# Nanobody variants against an aldolase from Paracoccus

The target was 2,4-dihydroxyhept-2-ene-1,7-dioic acid aldolase from Paracoccus.

Target sequence: MARPFAGGSGMRLSAHLPTTRPVPIMTTAARHFAHKVAVEQDEGSARIAFPGGTGVMTADAAGLALMIEAESAEAAERVRQVFEGHLLRFAHRESPKPLVWTEIQPAPPL

Starting nanobody, numbered sequentially along the chain: QVQLQESGGGLVQPGGSLRLSCAASGRTSGAISVSWFRQAPGKEREFVAVAHWDLRITFYADSVQGRFTVSRDDAKNTVYLQMNSLKPEDTAVYYCAIRVALGLGNSYVYWGQGTQVTVSS

Co-folded model of the target and the binder:
């Protein structure tokens, strides 16, 4: 049973998708997921509210910086499969390799 | 239309710390992100870190995770890379870069000139 994602320990994963077209790929992904879930976006970032977790994209100088924040390791893996799968498909012209995801520490308290 | 000036590089012993600065001038409205890259002699330029312009999200290369931190001083329009626990493998010229949105999916990247960091006994 999934708990509300509020203040509990969760899992954070990060990865980097190299691409010469980070903003178009991010925009395509954000619009795709907006048909099913809540998406917040601006010209250079997007936040996707997947079941059990959040996927975040930020366009940088060489691609997309990616982050997943999820309520559990199991939820993080489900989000990763969907999030990565779609991004790699949208970036197919560049023949991207599978992403390397690293578990990172939670952000420090504000 | 954006100019970047890195500073703060130098020679430091292993285990030491340095803070790099990236001062931005010109039009930074629409700034998306600031990135740090580095290039060691004989190697290709590699990703080090990126932060949202508003610092909501930061991401680091695995080799620097936990040792490097990005921050920003809005009043000085300057981004910092705090580098702790430095290793000889961190020796490189460090570059900052800013991506700026121009609307409708268009954006540009501006690069700085680089600052040398040398970690040696």
């Amino acid at each position: 049973m999934a708990r509300p994602f509020a203040g509990g320990s969760g899992m954070r994963l990060s990865a980097h998708l190299p691409t010469t077209r980070p903003v178009p790929i991010m925009t395509t992904a954000a619009r795709h997921f907006a048909h099913k879930v809540a998406v917040e976006q601006d010209e250079g970032s997007a936040r996707i509210a997947f079941p059990g977790g959040t996927g975040v994209m930020t366009a940088d100088a060489a691609g997309l910086a990616l982050m997943i924040e999820a309520e559990s390791a199991e939820a993080a893996e489900r989000v990763r499969q969907v999030f990565e799968g779609h991004l790699l498909r949208f970036a197919h012209r560049e023949s991207p390799k599978p992403l390397v995801w690293t578990e990172i520490q939670p952000a420090p308290p504000l | 239309q954006v100019q970047l000036q890195e500073s703060g590089g130098g020679l430091v012993q292993p285990g030491g710390s340095l803070r790099l600065s990236c001062a931005a001038s010109g039009r930074t409205s629409g700034a998306i992100s600031v990135s740090w890259f580095r290039q060691a002699p004989g190697k290709e330029r590699e990703f080090v870190a990126v932060a949202h312009w508003d610092l909501r999200i930061t991401f680091y290369a695995d080799s620097v995770q936990g040792r490097f931190t990005v921050s920003r001083d809005d009043a000085k329009n300057t981004v910092y890379l705090q580098m702790n626990s430095l290793k000889p493998e961190d020796t490189a010229v460090y570059y900052c870069a800013i991506r700026v949105a121009l609307g409708l999916g268009n954006s540009y990247v501006y690069w700085g000139q680089g600052t040398q960091v040398t970690v040696s006994s």

All structures here were modeled, so every binding effect is a prediction rather than a measurement.

## 1. S35D and S107A

S35D with S107A was predicted to reduce affinity. In the binder, S35 of CDR1 had hydrogen-bonded to the backbone of target A61, while S107 of CDR3 grazed target V23. The variant had no reliable pose. Aspartate cannot donate serine's hydrogen bond and may have been repelled by target D60. The starting design was kept.

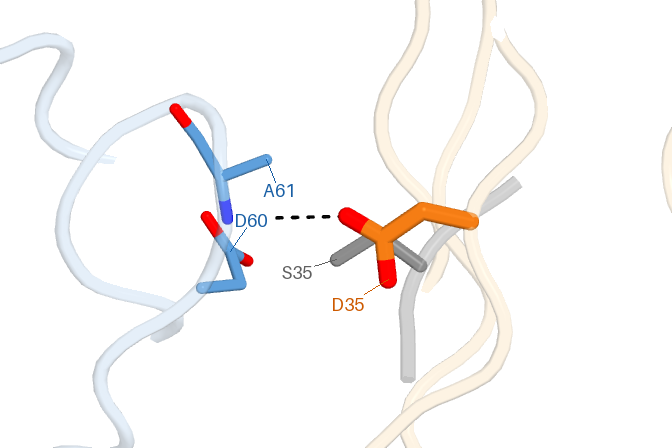
S35D near target D60 and A61, with the old side chain gray, the new one orange and target residues blue. These views use one predicted model apiece and draw its polar contacts as dashes; a bond that most other predictions lack is treated as absent in the text.

## 2. S33M, H52S and F59N

Together, S33M, H52S and F59N were likely a setback. Binder S33 had hydrogen-bonded to the target's A59 backbone and rested against D60. In CDR2, H52 had touched target T58, and F59 had covered target S14, A15, H16 and A65. The model could not place this variant with confidence. Losing a hydroxyl and two rings offered several possible causes.

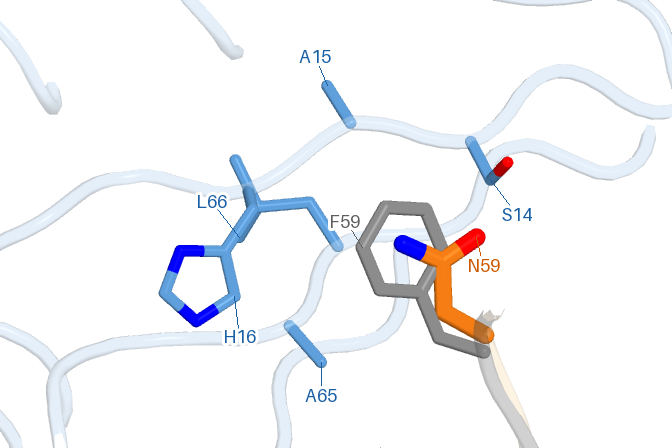
F59N overlaid on the earlier pose, beside target S14, A15, H16 and A65.

## 3. S33K and S107G

For binding to the target, S33K with S107G was predicted to be detrimental. No dependable complex emerged. Lysine might seem a good partner for target D60, but its long chain probably could not reproduce serine's short reach to the target's A59 backbone. Glycine also removed the side chain that had brushed target V23.

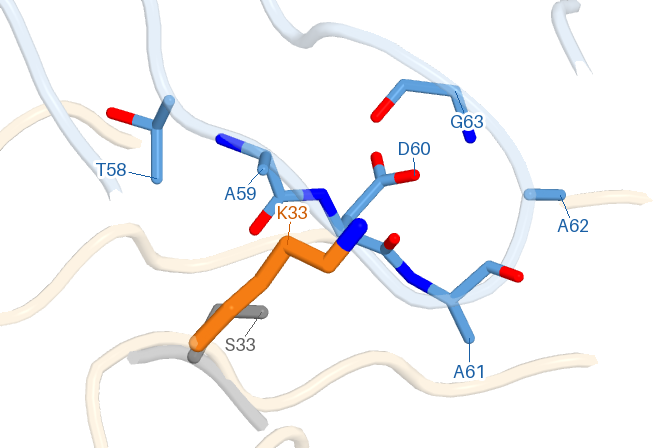
S33K overlaid on the earlier pose, near target A59, D60 and A61.

## 4. S35T and V50E

The short version for S35T with V50E was likely worse binding. The pose became uncertain. Threonine kept a hydroxyl for the bond to target A61 but added a methyl group. Binder V50, in CDR2, had packed against target D60, so glutamate plausibly set two negative charges side by side.

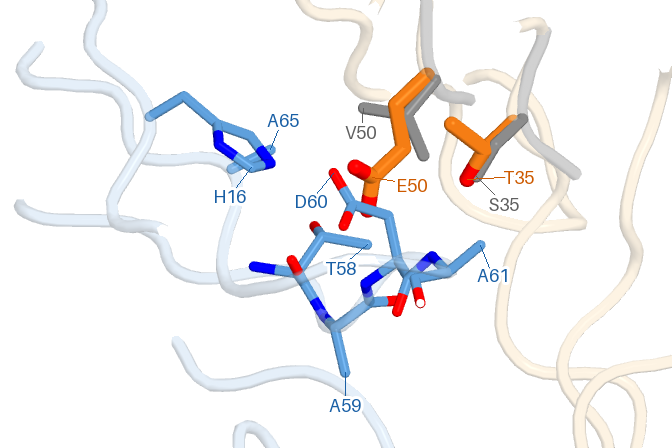
V50E and S35T overlaid on the earlier pose, around target D60 and A61.

## 5. A97P, R99K and G105F

The mutant carrying A97P, R99K and G105F was classified by prediction as affinity-reducing. In CDR3, R99 had lain against target P22, A59 and D60 and hydrogen-bonded to the D60 backbone. Binder A97 and G105 had only skimmed target A61 and V23, respectively. No convincing pose remained. Lysine kept the charge but lost arginine's flat end, and the other swaps may have distorted the loop.

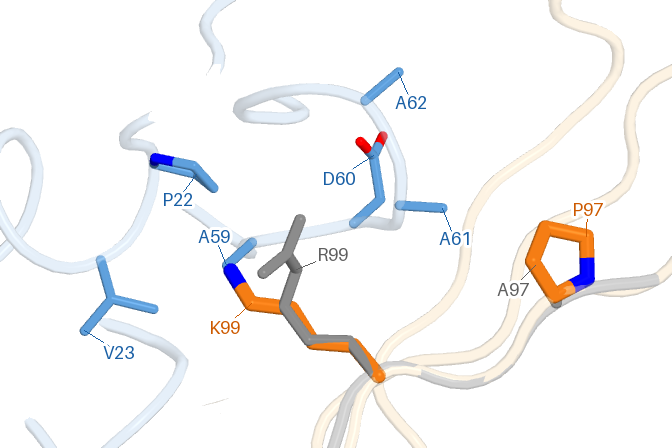
R99K and A97P overlaid on the earlier pose, near target P22, A59, D60 and A61.

## 6. S33D, L102Q and S107L

S33D, L102Q and S107L were jointly annotated as likely to reduce affinity. The variant could not be placed reliably. Binder L102 and S107 had made only glancing contact with target E43 and V23, respectively, whereas aspartate replaced a hydrogen-bonding serine beside target D60. Hydrophobic, positive and negative replacements for S33 had all fared worse, suggesting a need for serine, though none was tested alone. The starting design still stood.

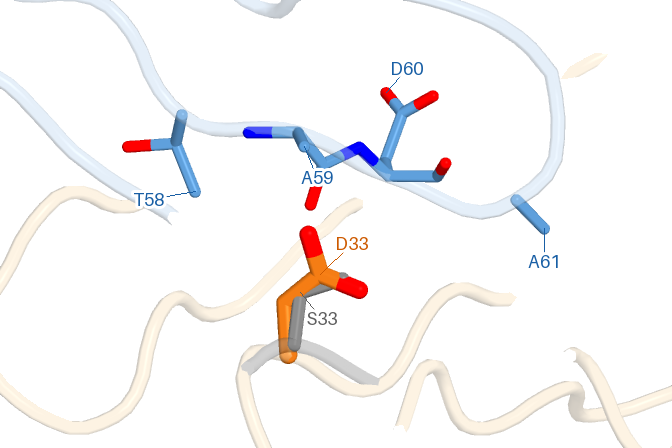
S33D overlaid on the earlier pose, beside target A59 and D60.

## 7. A101G and Y108R

A101G with Y108R was likely a large improvement. In CDR3, A101 had packed against target E43, which glycine only brushed. Neither tyrosine nor arginine at binder position 108 held a lasting target contact, and framework W111 lost its packing on target A61. These contacts did not explain the gain, though glycine may have let the loop settle differently. This became the best design so far.

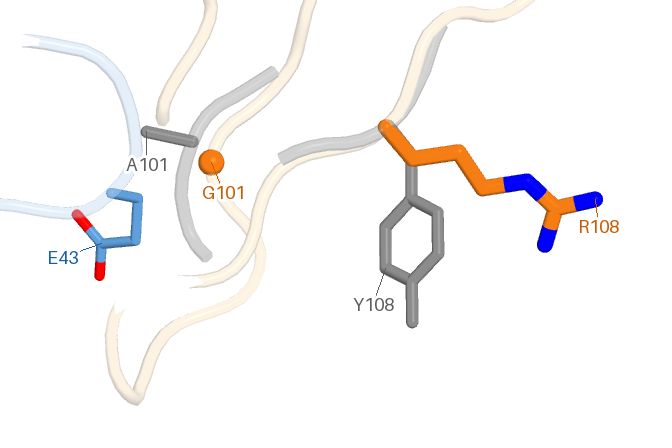
A101G and Y108R with target E43, the old binder overlaid on the new pose.

## 8. L55T and G101N

For binding, L55T with G101N was predicted to be strongly detrimental. Binder L55, in CDR2, had nestled against target V56, T58 and M67, a largely nonpolar patch suited to leucine. The variant lacked a trustworthy pose. Shorter, more polar threonine probably covered that patch poorly, and asparagine may have constrained the loop near target E43. Both swaps were dropped.

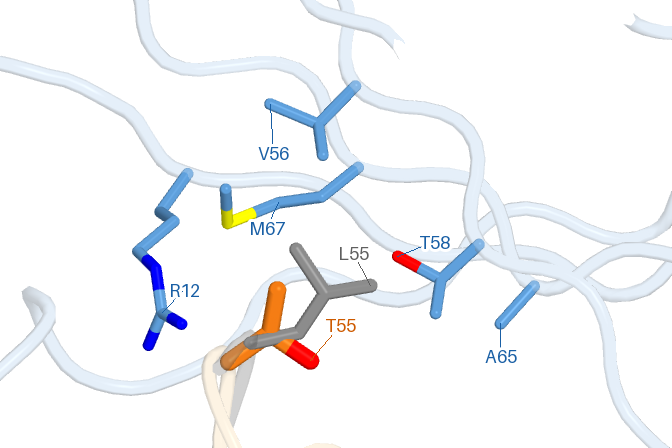
L55T beside target V56, T58 and M67.

## 9. W53F, R56G and I57L

The short version for W53F, R56G and I57L was likely better binding. Binder I57 had lightly touched target S14, A65, L66 and I104, whereas leucine packed against S14. Binder positions 53 and 56 had no persistent target contact before or after, and binder L55 lost its packing on target M67. Leucine's different branching may have fitted better, but no swap was isolated. All three CDR2 swaps joined the best design so far.

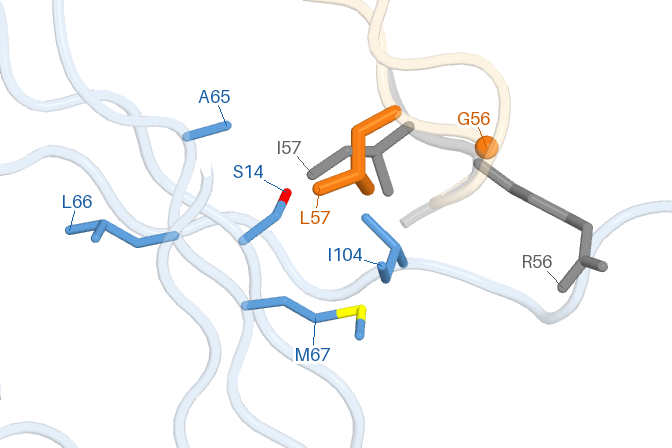
I57L and R56G, with target S14, A65, L66 and I104.

## 10. A97F and R99I

The A97F and R99I mutant fell into the predicted class of strongly affinity-reducing changes. Binder R99 had packed on target A59 and D60 and bonded to the D60 backbone. No confident placement was found. Isoleucine, branched near its backbone, may have covered that surface poorly, while phenylalanine may have been too large for alanine's place beside target A61. Neither was kept.

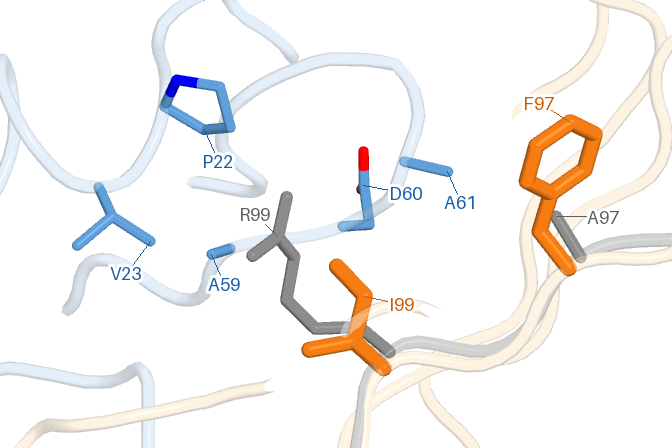
R99I and A97F near target A59, D60 and A61.

## 11. L57F

The predicted annotation for L57F was a large loss of affinity. Binder L57 had packed against target S14, and this single swap left the pose unresolved. Since isoleucine and leucine had both been accommodated, the site probably had room for an aliphatic chain but not a rigid ring. Leucine stayed.

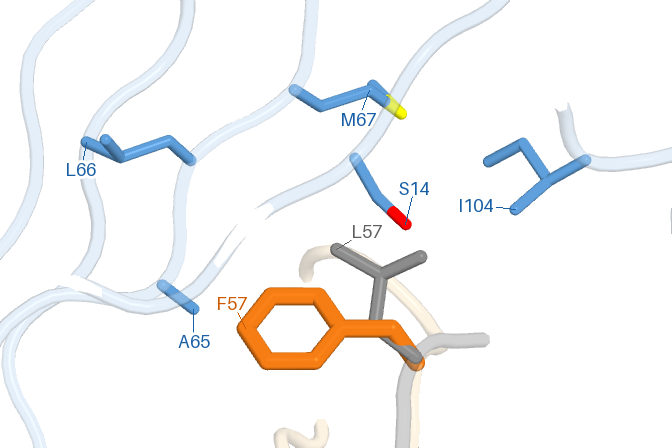
L57F overlaid on the earlier pose, near target S14, A65 and L66.

## 12. F59Q and L104N

F59Q with L104N was likely a major setback. Binder F59 had spanned target S14, A15, H16 and A65, while L104 in CDR3 just reached target E43. The modeled complex became unreliable. Flexible, polar glutamine was presumably a poor substitute for a flat ring lying across strands, although L104N may have contributed. The variant was set aside.

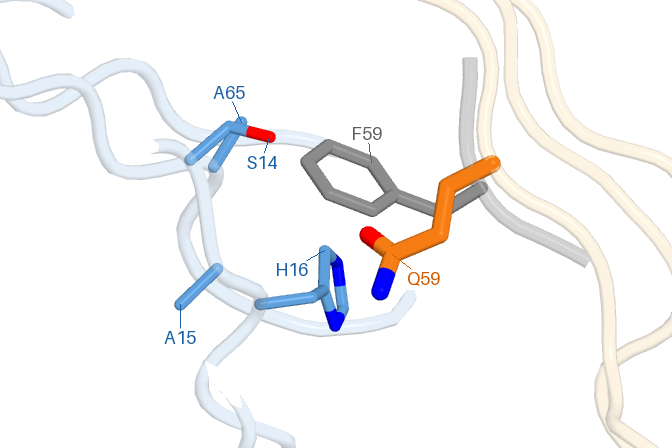
F59Q overlaid on the earlier pose, beside target S14, A15, H16 and A65.

## 13. F59A and A97Y

For binding, F59A with A97Y was expected to be highly detrimental. Again there was no credible pose. Alanine removed the ring covering target S14 through H16, and tyrosine added bulk near target A61. Every variant replacing binder F59 or A97 had fared worse, consistent with needing a ring at the former and a small residue at the latter, though other swaps always came along.

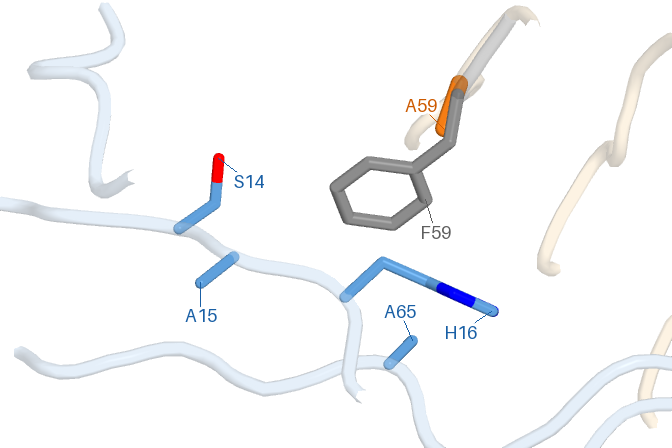
F59A overlaid on the earlier pose, beside target S14, A15, H16 and A65.

## 14. S35I, V50H and G103Y

The short version for S35I, V50H and G103Y was likely much worse binding. Binder S35 had by then only skirted target D60, A61 and A62, V50 had packed on D60, and the backbone of binder G103 had hydrogen-bonded to target E43. The variant found no clear pose. Each swap added bulk, so crowding was a plausible cause, as it was for the earlier swaps at 35 and 50. The best design so far remained variant 9.

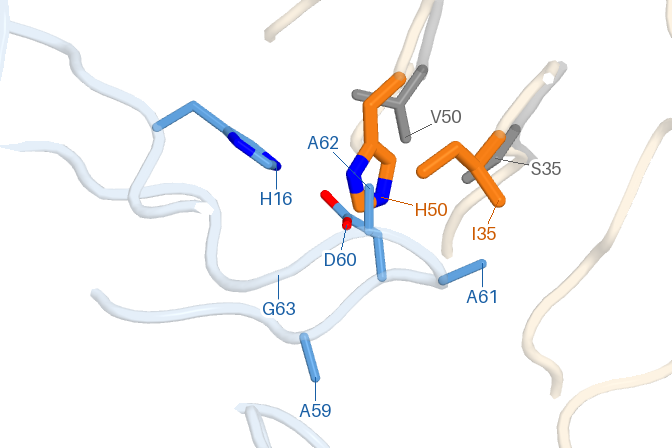
V50H and S35I overlaid on the earlier pose, around target D60, A61 and A62.

## 15. R99F

The R99F mutant was classified by prediction as strongly affinity-enhancing. Phenylalanine gave up arginine's hydrogen bond to the target's D60 backbone, kept the packing on A59 and D60, and reached target V23. Binder H52 gained a hydrogen bond to target T58 and packing on target A59, and binder L55 gained packing on T58.

This isolated swap showed that position 99 needed neither the charge nor that backbone bond. A flat, nonpolar face probably suited the site, which would also fit the poorer variants containing lysine or isoleucine. This became the best design so far.

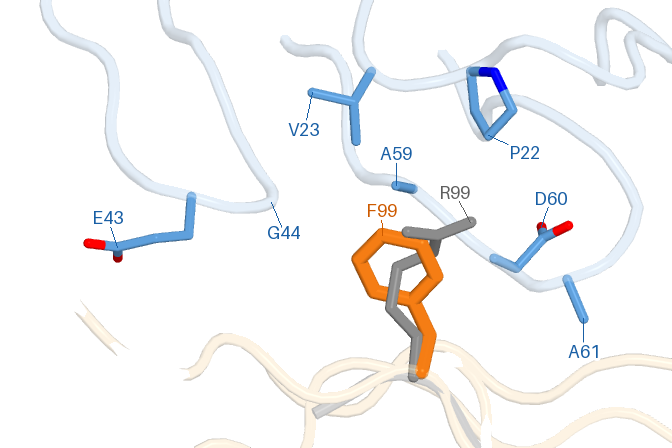
R99F beside target V23, A59 and D60.

## 16. H52K

H52K was annotated as likely to reduce affinity sharply. Binder H52 had hydrogen-bonded to target T58 and D60 and packed against both, as well as target A59 and A65. With lysine, no secure pose remained. A positive charge near D60 apparently could not replace a compact ring that both filled space and directed hydrogen bonds, a reading that also fitted the earlier variant containing H52S. Histidine stayed.

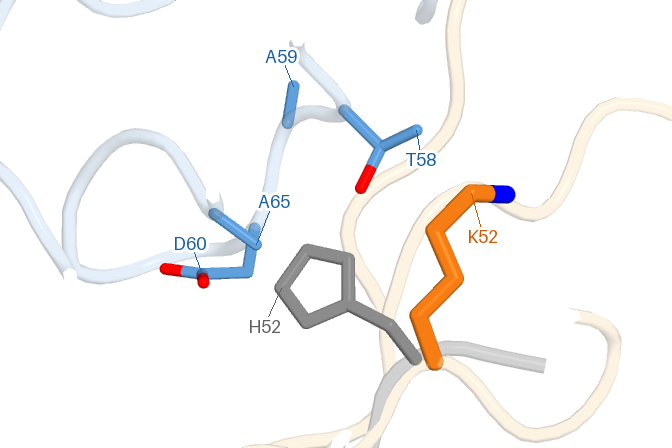
H52K overlaid on the earlier pose, among target T58, A59, D60 and A65.

## What the predictions favored

The best design overall was variant 15, carrying W53F, R56G, I57L, R99F, A101G and Y108R. It had a confidently modeled interface and was predicted to bind far better than the starting nanobody.

Final sequence: QVQLQESGGGLVQPGGSLRLSCAASGRTSGAISVSWFRQAPGKEREFVAVAHFDLGLTFYADSVQGRFTVSRDDAKNTVYLQMNSLKPEDTAVYYCAIFVGLGLGNSRVYWGQGTQVTVSS

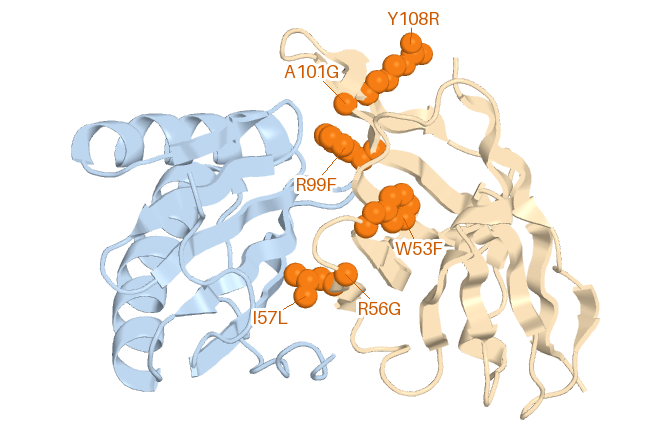
The final complex, with the target pale blue, the binder pale orange and side chains that differ from the start as orange spheres.

The predictions favored a close fit around target T58 through A62. Binder S33 offered a small hydroxyl to the A59 backbone, V50 a compact nonpolar contact with D60, and H52 a hydrogen-bonding ring. F99 extended an aromatic face to target V23, while binder F37, F47 and V109 gave nonpolar cover to target A61 and A62.

On the neighboring strands, the models favored aliphatic residues at binder 55 and 57 and a ring at 59. The CDR3 backbone at 104 and 105 hydrogen-bonded to target E43, and glycine at 101 and arginine at 108 were favored as a pair.

The clearest swaps to avoid were L57F and H52K, each tested alone. Evidence from combined swaps also argued against enlarging binder 33, 35, 50 or 97, removing the ring at 59, or placing acidic residues beside target D60. Near that aspartate, the predictions rewarded shape and well-placed hydrogen bonds more than an opposite charge.